Q: How does an antibody grip a patch of helices and loops where acids and lysines crowd around a few greasy side chains? The target is an ADP-ribosyl cyclase/cyclic ADP-ribose hydrolase from a rosid plant.

Target sequence: MASSSSLKASSSTSNCDGNNYHVFLSFRGEDTRRTFTSHLYANLVARGIHTFRDDEELEKGGDIASNLSRAIEESKIFIIIFSEHYADSKWCLNELVKIIDCMTEKKSVVLPVFYHVEPTDVRNQGGSFEDAFLEHAKDADQEKKKTIETWKNALKTAANLSGYHLQNQ

Starting antibody Fv: VH: EVKLVESGGGLVAPGGSLKLSCAASGFTINVALMSWVRQTPEKRLEWVAYIKAISGKIYYPDTVKGRFTISRDNAKNTLYLQMSSLKSEDTAIYYCIRTFGGEVYWGQGTTLTVSS VL: DVLMTQTPLSLPVSLGDQASISCRSSQTISDSNGNTYFEWYLQKPGQSPKLLIYRVSNRASGVPDRFSGSGSGTDFTLKISRVEAEDLGVYYCFQNFNKRWTFGGGTKLEIK

Backbone model:
Amino acid sequence: MASSSSLKASSSTSNCDGNNYHVFLSFRGEDTRRTFTSHLYANLVARGIHTFRDDEELEKGGDIASNLSRAIEESKIFIIIFSEHYADSKWCLNELVKIIDCMTEKKSVVLPVFYHVEPTDVRNQGGSFEDAFLEHAKDADQEKKKTIETWKNALKTAANLSGYHLQNQ
Amino acid sequence: EVKLVESGGGLVAPGGSLKLSCAASGFTINVALMSWVRQTPEKRLEWVAYIKAISGKIYYPDTVKGRFTISRDNAKNTLYLQMSSLKSEDTAIYYCIRTFGGEVYWGQGTTLTVSS
Amino acid sequence: DVLMTQTPLSLPVSLGDQASISCRSSQTISDSNGNTYFEWYLQKPGQSPKLLIYRVSNRASGVPDRFSGSGSGTDFTLKISRVEAEDLGVYYCFQNFNKRWTFGGGTKLEIK
Repeated sequence: MASSSSLKASSSTSNCDGNNYHVFLSFRGEDTRRTFTSHLYANLVARGIHTFRDDEELEKGGDIASNLSRAIEESKIFIIIFSEHYADSKWCLNELVKIIDCMTEKKSVVLPVFYHVEPTDVRNQGGSFEDAFLEHAKDADQEKKKTIETWKNALKTAANLSGYHLQNQ
Repeated sequence: EVKLVESGGGLVAPGGSLKLSCAASGFTINVALMSWVRQTPEKRLEWVAYIKAISGKIYYPDTVKGRFTISRDNAKNTLYLQMSSLKSEDTAIYYCIRTFGGEVYWGQGTTLTVSS
Repeated sequence: DVLMTQTPLSLPVSLGDQASISCRSSQTISDSNGNTYFEWYLQKPGQSPKLLIYRVSNRASGVPDRFSGSGSGTDFTLKISRVEAEDLGVYYCFQNFNKRWTFGGGTKLEIK
């Protein structure tokens, strides 16, 4: 049904106000934590933008997973930083599935960033993305094969969105 | 151009079964949230099922849960609603609906009449 | 389930009049960040419903600016500043806050 929403950009009039502009960063920490993602995060925070940074290496058990799902459902802008090892991470891929489902349900802004990867490799699982899916497919049972198809569909949908292609940093 | 064409409606006796189809064109069905909403003779709108785009998670209201099954065939680009144990209260126009990025497109509907 | 109660059930108007339609939800339909999952639909005679307003106050693509939505808490209002013949039909409010979506009972906008 109609899951339509406008992005409502709001900034808090103070740090203690309950009205936050939520940006969600999806990224592979191994690739970009110390470089692109750290700078982007710092810039957003400096502008007073409440930003959720999902860092797989800092995630803890089920409490963090519950916060992640809620953060995705309530965020207005998603920045997805595709990088060389993004698709190696089941965490990132599962997160992407949730983000794309939310995007289809509401009018949210999803911004793919192709950080030293080709959009066509993300869309069609080429290059390093092909290597990642070869690894995921090893010893995959029928349920895992369905999960792999879901991940590939999420990548394809995200790669077809308007975004930024970064070749040099 | 997005197009949704529902078919399969008709007259069915109480307790009977019927399968509705929704042929989609102009988009790939598994990249959108797909749903069924019905309109009763009293002009009330009632949601009856949806299936999420990527995860494929499925939801029903209690009024139809256990009796109705939403499914899709991505190869045929078609959404289905299998209905069983039909009741007179199920008499309605059934609309197929595509939701993507907050944009909502309704088909023209197909009519189910449950009558003895 | 969230009950959506519309008033009035029928609203007779003359062309050019202002019209106001109300909807009340039986419980909150806002998340902790203040997003309110409330929409207005218009069903013109012989047509399927079409999205008019989303997130309380945002006009869908192609919807004229004479339509405005407002509301807070559980009380929502659709206003039409100058009714035209193409605005006639049945208006429905709708919530998709939770996984169990519900519609209001409808308000028929018709000529006096």

A: It has to repay the cost of stripping water from those charges while covering the nonpolar surface. All structures and binding effects here are computed, not observed. HC and LC mark the binder's heavy and light chains, each numbered sequentially, and unmarked residues are the target's.

Q: In the framework, LC Tyr54 rests against Lys107, while LC Phe94 in CDR-L3 has no steady target contact. Does LC Y54L/F94K strengthen, weaken or preserve binding?

A: Preserves it, by this estimate, and the start remains the running best. Neither new residue holds a contact, and the pose shifts, moving LC Asn33 from His22 toward Asn20. The ring against Lys107 seems dispensable here.

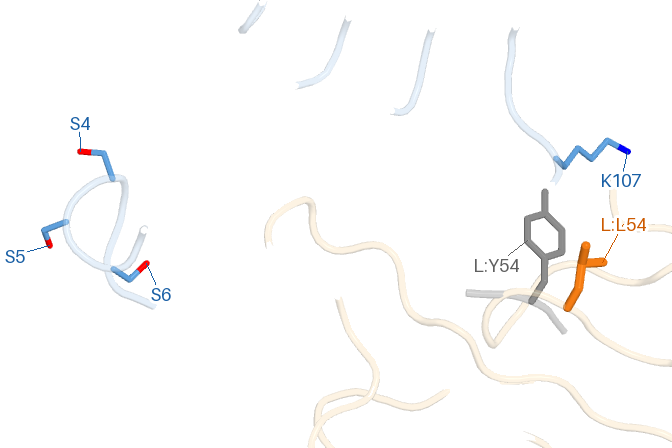
LC Y54L near Lys107, with the old side chain gray, the new one orange and target residues blue. The close-ups each come from a single predicted structure, whose polar contacts are dashed; the discussion ignores those that don't recur across predictions.

Q: In CDR-H1, HC Asn30 grazes Asn153, and HC Val31 grazes Thr104 and Thr157. Say we engineer in HC N30L/V31T. Gain, loss or no real change?

A: A predicted gain, and the pair joins the running best. HC Leu30 packs against Asn153, HC Thr31 keeps the same faint contacts, and the pose shifts. The extra packing may help, but neither mutation can be credited alone.

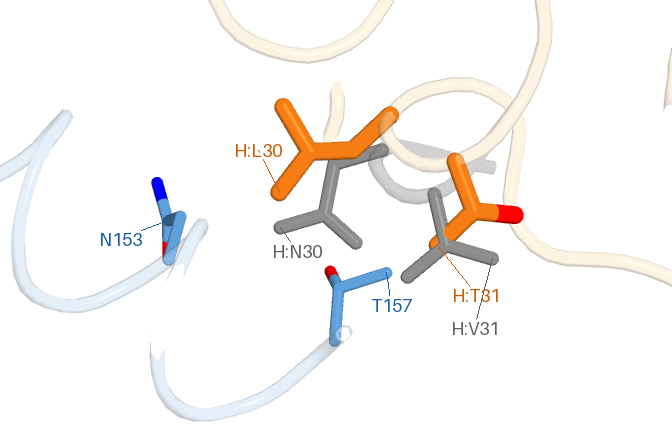
HC N30L/V31T beside Asn153 and Thr157.

Q: HC Leu33 lies against Glu105. HC Ile54, in CDR-H2, nestles among Val97, Ile100 and Ala154, its backbone hydrogen-bonded to Asp101. HC L33K/I54K: keep or toss?

A: Toss; predicted binding is far worse. No reliable pose emerges, so there are no new contacts to read. Lysine probably suits the hydrophobic patch poorly, though either mutation could be responsible.

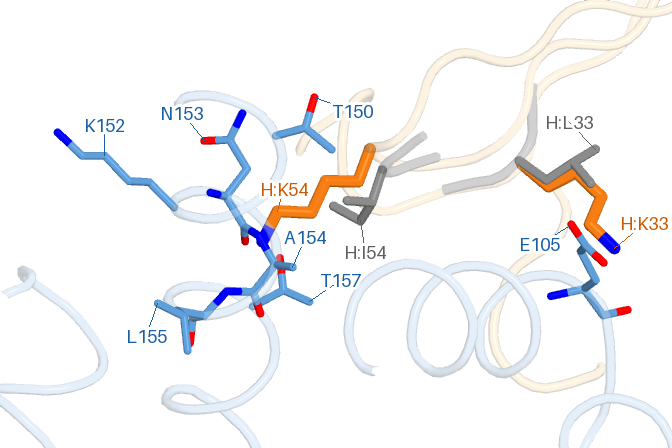
HC L33K/I54K laid onto the earlier pose, near Glu105, Asn153 and Ala154.

Q: In CDR-L1, LC Asn33 touches Asn20 and Glu74 and hydrogen-bonds to the backbones of Tyr21 and Glu74. What is your estimate for LC N33D?

A: It weakens binding, by this estimate, so it is dropped. The pose shifts, and the aspartate keeps only its packing against Glu74. Its side chain cannot donate hydrogen bonds as the amide can, and it brings negative charge beside an acid, which likely explains the loss.

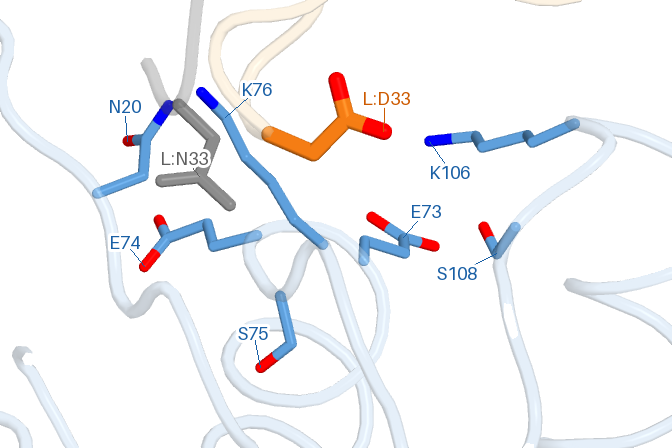
LC N33D near Asn20, Glu74 and Lys76, with the old binder laid onto the new pose.

Q: HC Gly102, in CDR-H3, skims the stretch from Thr104 to Lys107. Gain, loss or no real change with HC G102A?

A: A computed gain, carried into the running best. The alanine itself only brushes Lys107, but the pose shifts: HC Tyr50 hydrogen-bonds to Glu105, HC Ile54 reaches Thr150 and HC Phe100 reaches Thr157, while HC Leu30 loses its packing on Asn153. The methyl may restrict the loop and so seat the other residues better.

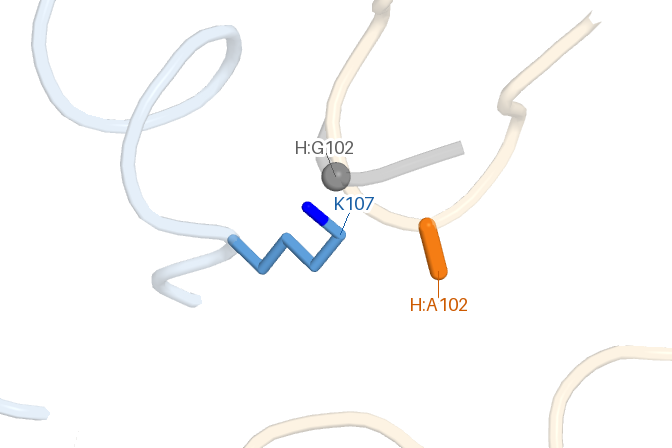
HC G102A near Lys107, with the old binder laid onto the new pose.

Q: HC Leu33 still lies against Glu105, and LC Gly34 has no lasting contact. Keep or toss HC L33I with LC G34M?

A: Toss; modelled binding is far worse. The isoleucine touches both Thr104 and Glu105, and the methionine finds no partner. The contacts don't explain the drop. Branching near the backbone or the loss of a flexible glycine might.

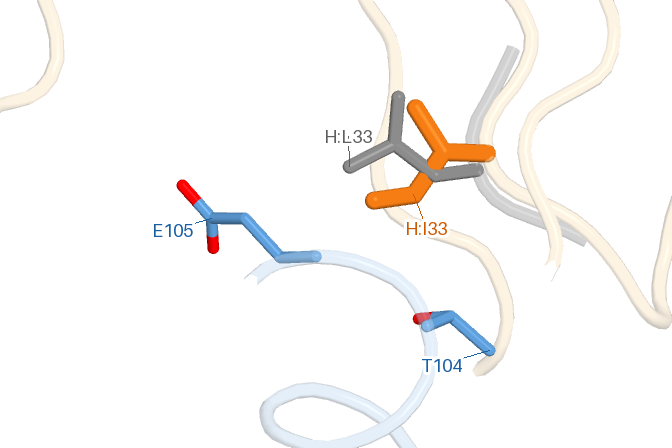
HC L33I beside Thr104 and Glu105.

Q: Does HC L33N alone, replacing that leucine against Glu105, strengthen, weaken or preserve binding?

A: It weakens it greatly, by this estimate, and is discarded. The model finds no dependable pose. This step isolates the position, and together with the lysine and isoleucine variants it suggests that both leucine's shape and its nonpolar character matter.

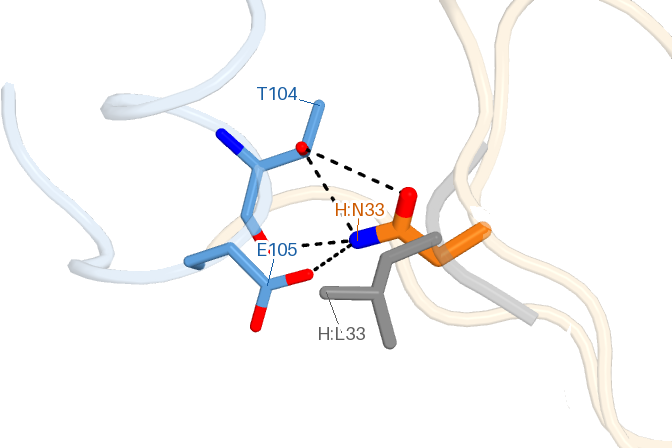
HC L33N with Thr104 and Glu105.

Q: HC Lys52 leans on Asp101 and forms a salt bridge with Glu105, and LC Ser32 hydrogen-bonds to Glu74. Say we combine HC K52N and LC S32W. Gain or loss, or neither?

A: A predicted loss, so the running best stands. The asparagine still touches Asp101 but gives up the salt bridge, and the tryptophan merely skims Cys16, Asn19, Asn20 and Glu74. LC Lys99 picks up a bridge to Glu105, apparently too little to replace two polar links.

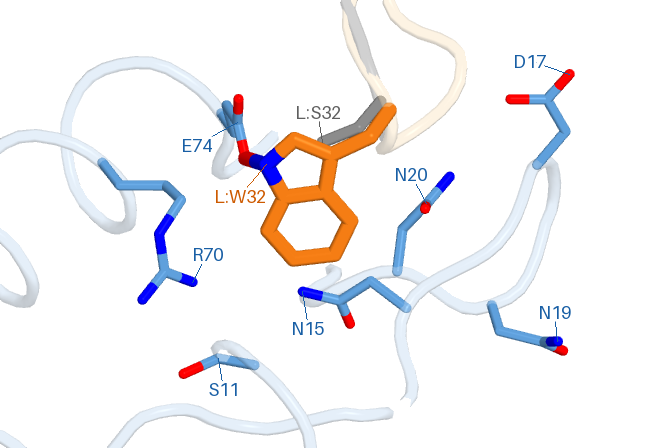
LC S32W near Asn19, Asn20 and Glu74.

Q: LC Asp31 presses against Glu74 despite their like charges, and LC Tyr54 rests on Lys107. LC D31E/Y54G: keep or toss?

A: Toss; computed binding worsens. The glutamate only grazes Cys16 and Gly18, and the glycine has no steady contact. Hydrogen bonds from LC Ser32 and LC Asn35 to Glu74 vanish, as does one from LC Asn96 to Lys106. Easing the repulsion may cost the surrounding network, though the two mutations can't be separated.

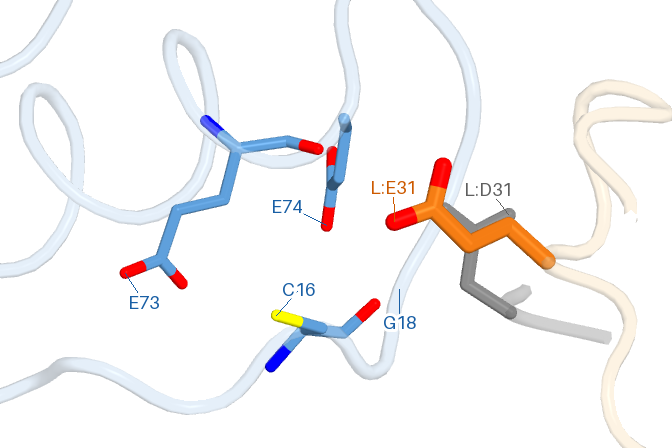
LC D31E with Cys16, Gly18, Glu73 and Glu74.

Q: HC Ala53 touches Thr104 and makes a backbone hydrogen bond to Asp101, while LC Gly34 has no stable partner. How do you expect HC A53Y with LC G34I to affect binding?

A: The estimate is weaker binding, so neither stays. The tyrosine packs against Ile100, Thr104 and Thr157, hydrogen-bonding to the last, and the isoleucine meets Asn20, Tyr21, His22 and Lys76. But the backbone bond to Asp101 goes, along with HC Tyr50's bond to Glu105 and some packing by HC Ile54 and HC Phe100. The added bulk plausibly displaces better contacts.

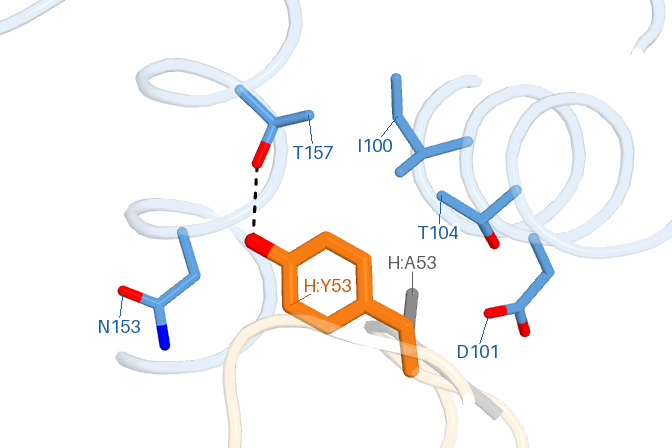
HC A53Y among Ile100, Asp101, Thr104 and Thr157.

Q: With HC Ala102 now in place, LC Asn33 hydrogen-bonds to the backbone of Glu74. Is LC N33D a gain, a loss or no real change on this background?

A: A large predicted loss, and it is set aside again. The aspartate only brushes Asn20 and Lys76. As the pose shifts, LC Asp31 leaves Glu74 and HC Gly101 loses its backbone bond with Thor104. Swapping a donor for an acid here seems to unsettle both chains.

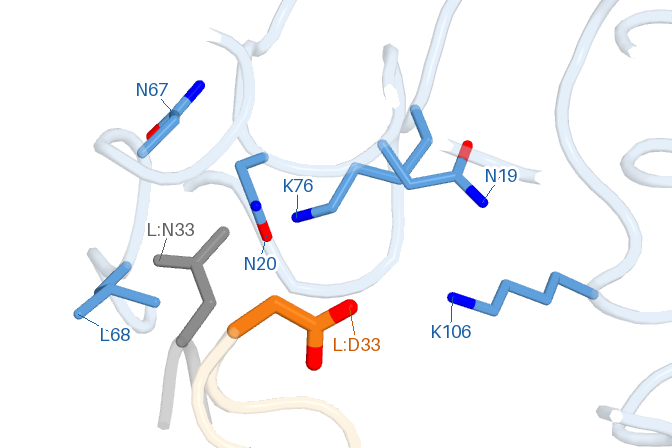
LC N33D near Asn20 and Lys76, with the old binder laid onto the new pose.

Q: HC Tyr50 hydrogen-bonds to Glu105, and LC Tyr54 lies along Lys107. Keep or toss HC Y50S with LC Y54D?

A: Toss; binding is predicted to be far worse. The serine loses touch with the target, and the aspartate meets Lys107 without forming a salt bridge. LC Arg55 and LC Asn96 also lose their hydrogen bonds around Glu105 and Lys106. The earlier tolerance of leucine at LC 54 casts suspicion on the lost HC tyrosine, but the new acid could also be at fault.

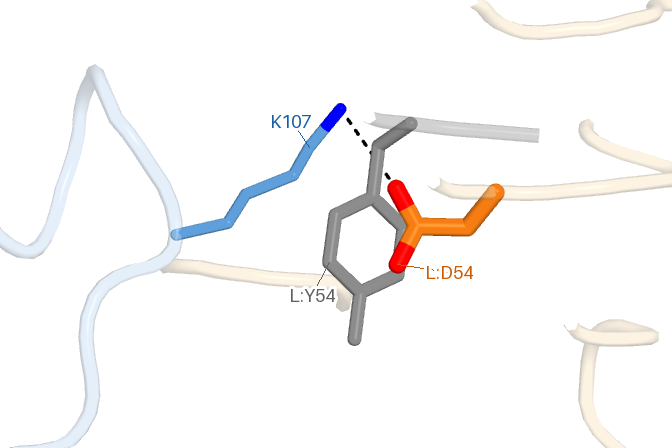
LC Y54D beside Lys107.

Q: HC Thr99, in CDR-H3, lightly touches Thr104 and Lys107. Does HC T99S strengthen, weaken or preserve binding?

A: Preserves it, by this estimate, leaving the running best unchanged. The serine still grazes Thr104, so the missing methyl probably contributes little.

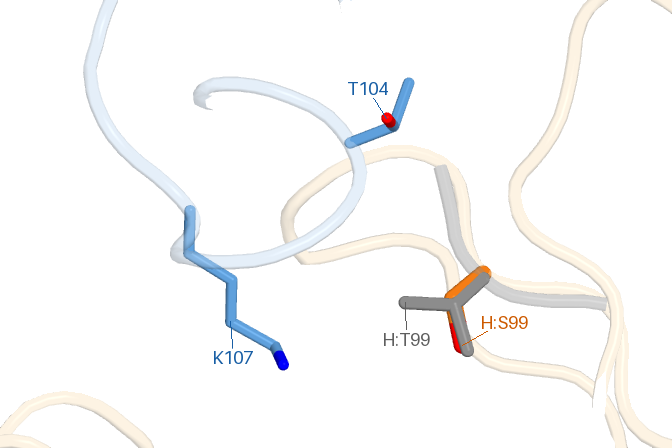
HC T99S near Thr104 and Lys107.

Q: HC Leu30 now only skims Asn153, and LC Gly34 still lacks a steady contact. Say we make HC L30N with LC G34D. Gain, loss or no real change?

A: A predicted gain, and both enter the running best. The restored asparagine skims Asn153 too, while the aspartate just reaches Lys76. Attraction to that lysine is plausible, but no salt bridge appears and neither mutation is isolated. Leucine at HC 30 seems unnecessary by this point.

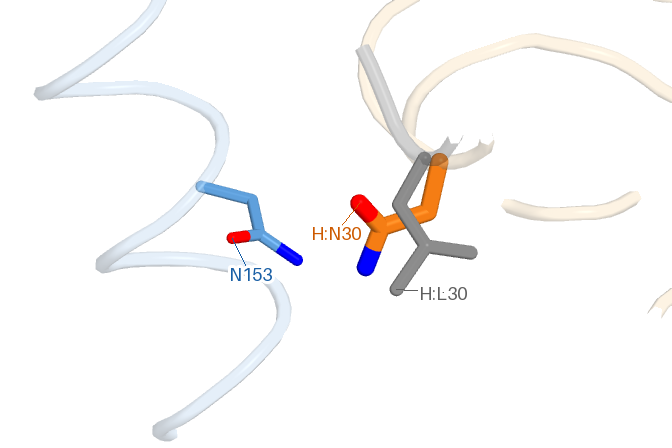
HC L30N beside Asn153.

Q: HC Lys52 touches Asp101 and bridges to Glu105. LC Asn33 packs against Asn20 and Glu74 and hydrogen-bonds with Tyr21, Glu74 and Lys76. HC K52Y with LC N33I: keep or toss?

A: Toss; modelled binding worsens. The tyrosine touches both acids and hydrogen-bonds to Glu105, but the salt bridge and HC Tyr50's bond are gone. The isoleucine packs against Asn20, His22 and Glu74 with no hydrogen bonds. Packing seems a poor substitute for charge and donors, though the blame can't be divided.

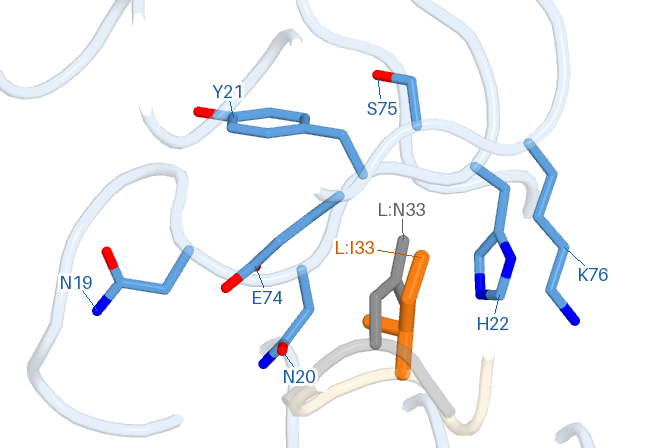
LC N33I among Asn20, Tyr21, His22 and Glu74.

Q: Which design is best overall, and what does this target want?

A: The best carries HC V31T/G102A and LC G34D. It is predicted to bind far better than the start, with a confidently modelled interface.

Final design: VH: EVKLVESGGGLVAPGGSLKLSCAASGFTINTALMSWVRQTPEKRLEWVAYIKAISGKIYYPDTVKGRFTISRDNAKNTLYLQMSSLKSEDTAIYYCIRTFGAEVYWGQGTTLTVSS VL: DVLMTQTPLSLPVSLGDQASISCRSSQTISDSNDNTYFEWYLQKPGQSPKLLIYRVSNRASGVPDRFSGSGSGTDFTLKISRVEAEDLGVYYCFQNFNKRWTFGGGTKLEIK

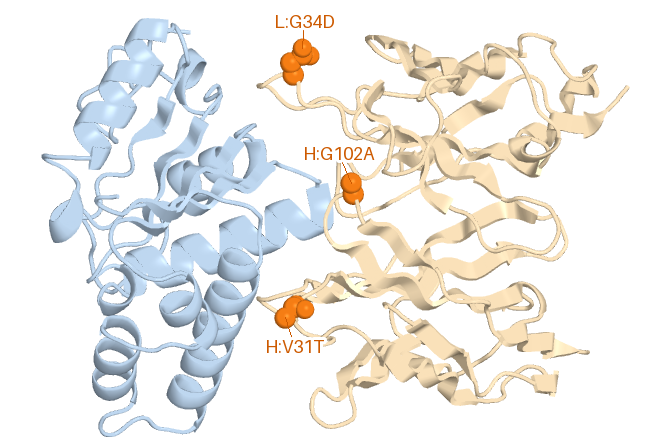
The final complex, with the target pale blue, the binder pale orange and side chains that differ from the start as orange spheres.

A: The predictions favor leucine at HC 33, lysine at HC 52 and tyrosine at HC 50 around Glu105. HC Ile54 and HC Phe100 cover the nonpolar surface, while HC Ala53 and HC Ser55 hydrogen-bond to Asp101. Alanine is preferred to glycine at HC 102. Near Glu74, the predictions favor hydrogen-bond donors, above all LC Asn33, with LC Ser32 and LC Asn35 alongside. Aspartate fits at LC 34, next to Lys76.

The clearest things to avoid are an acid at LC 33 and replacing HC Leu33. Paired mutations also caution against charge at HC 54, bulk at HC 53 or LC 34, and giving up the salt bridge to Glu105 for extra packing.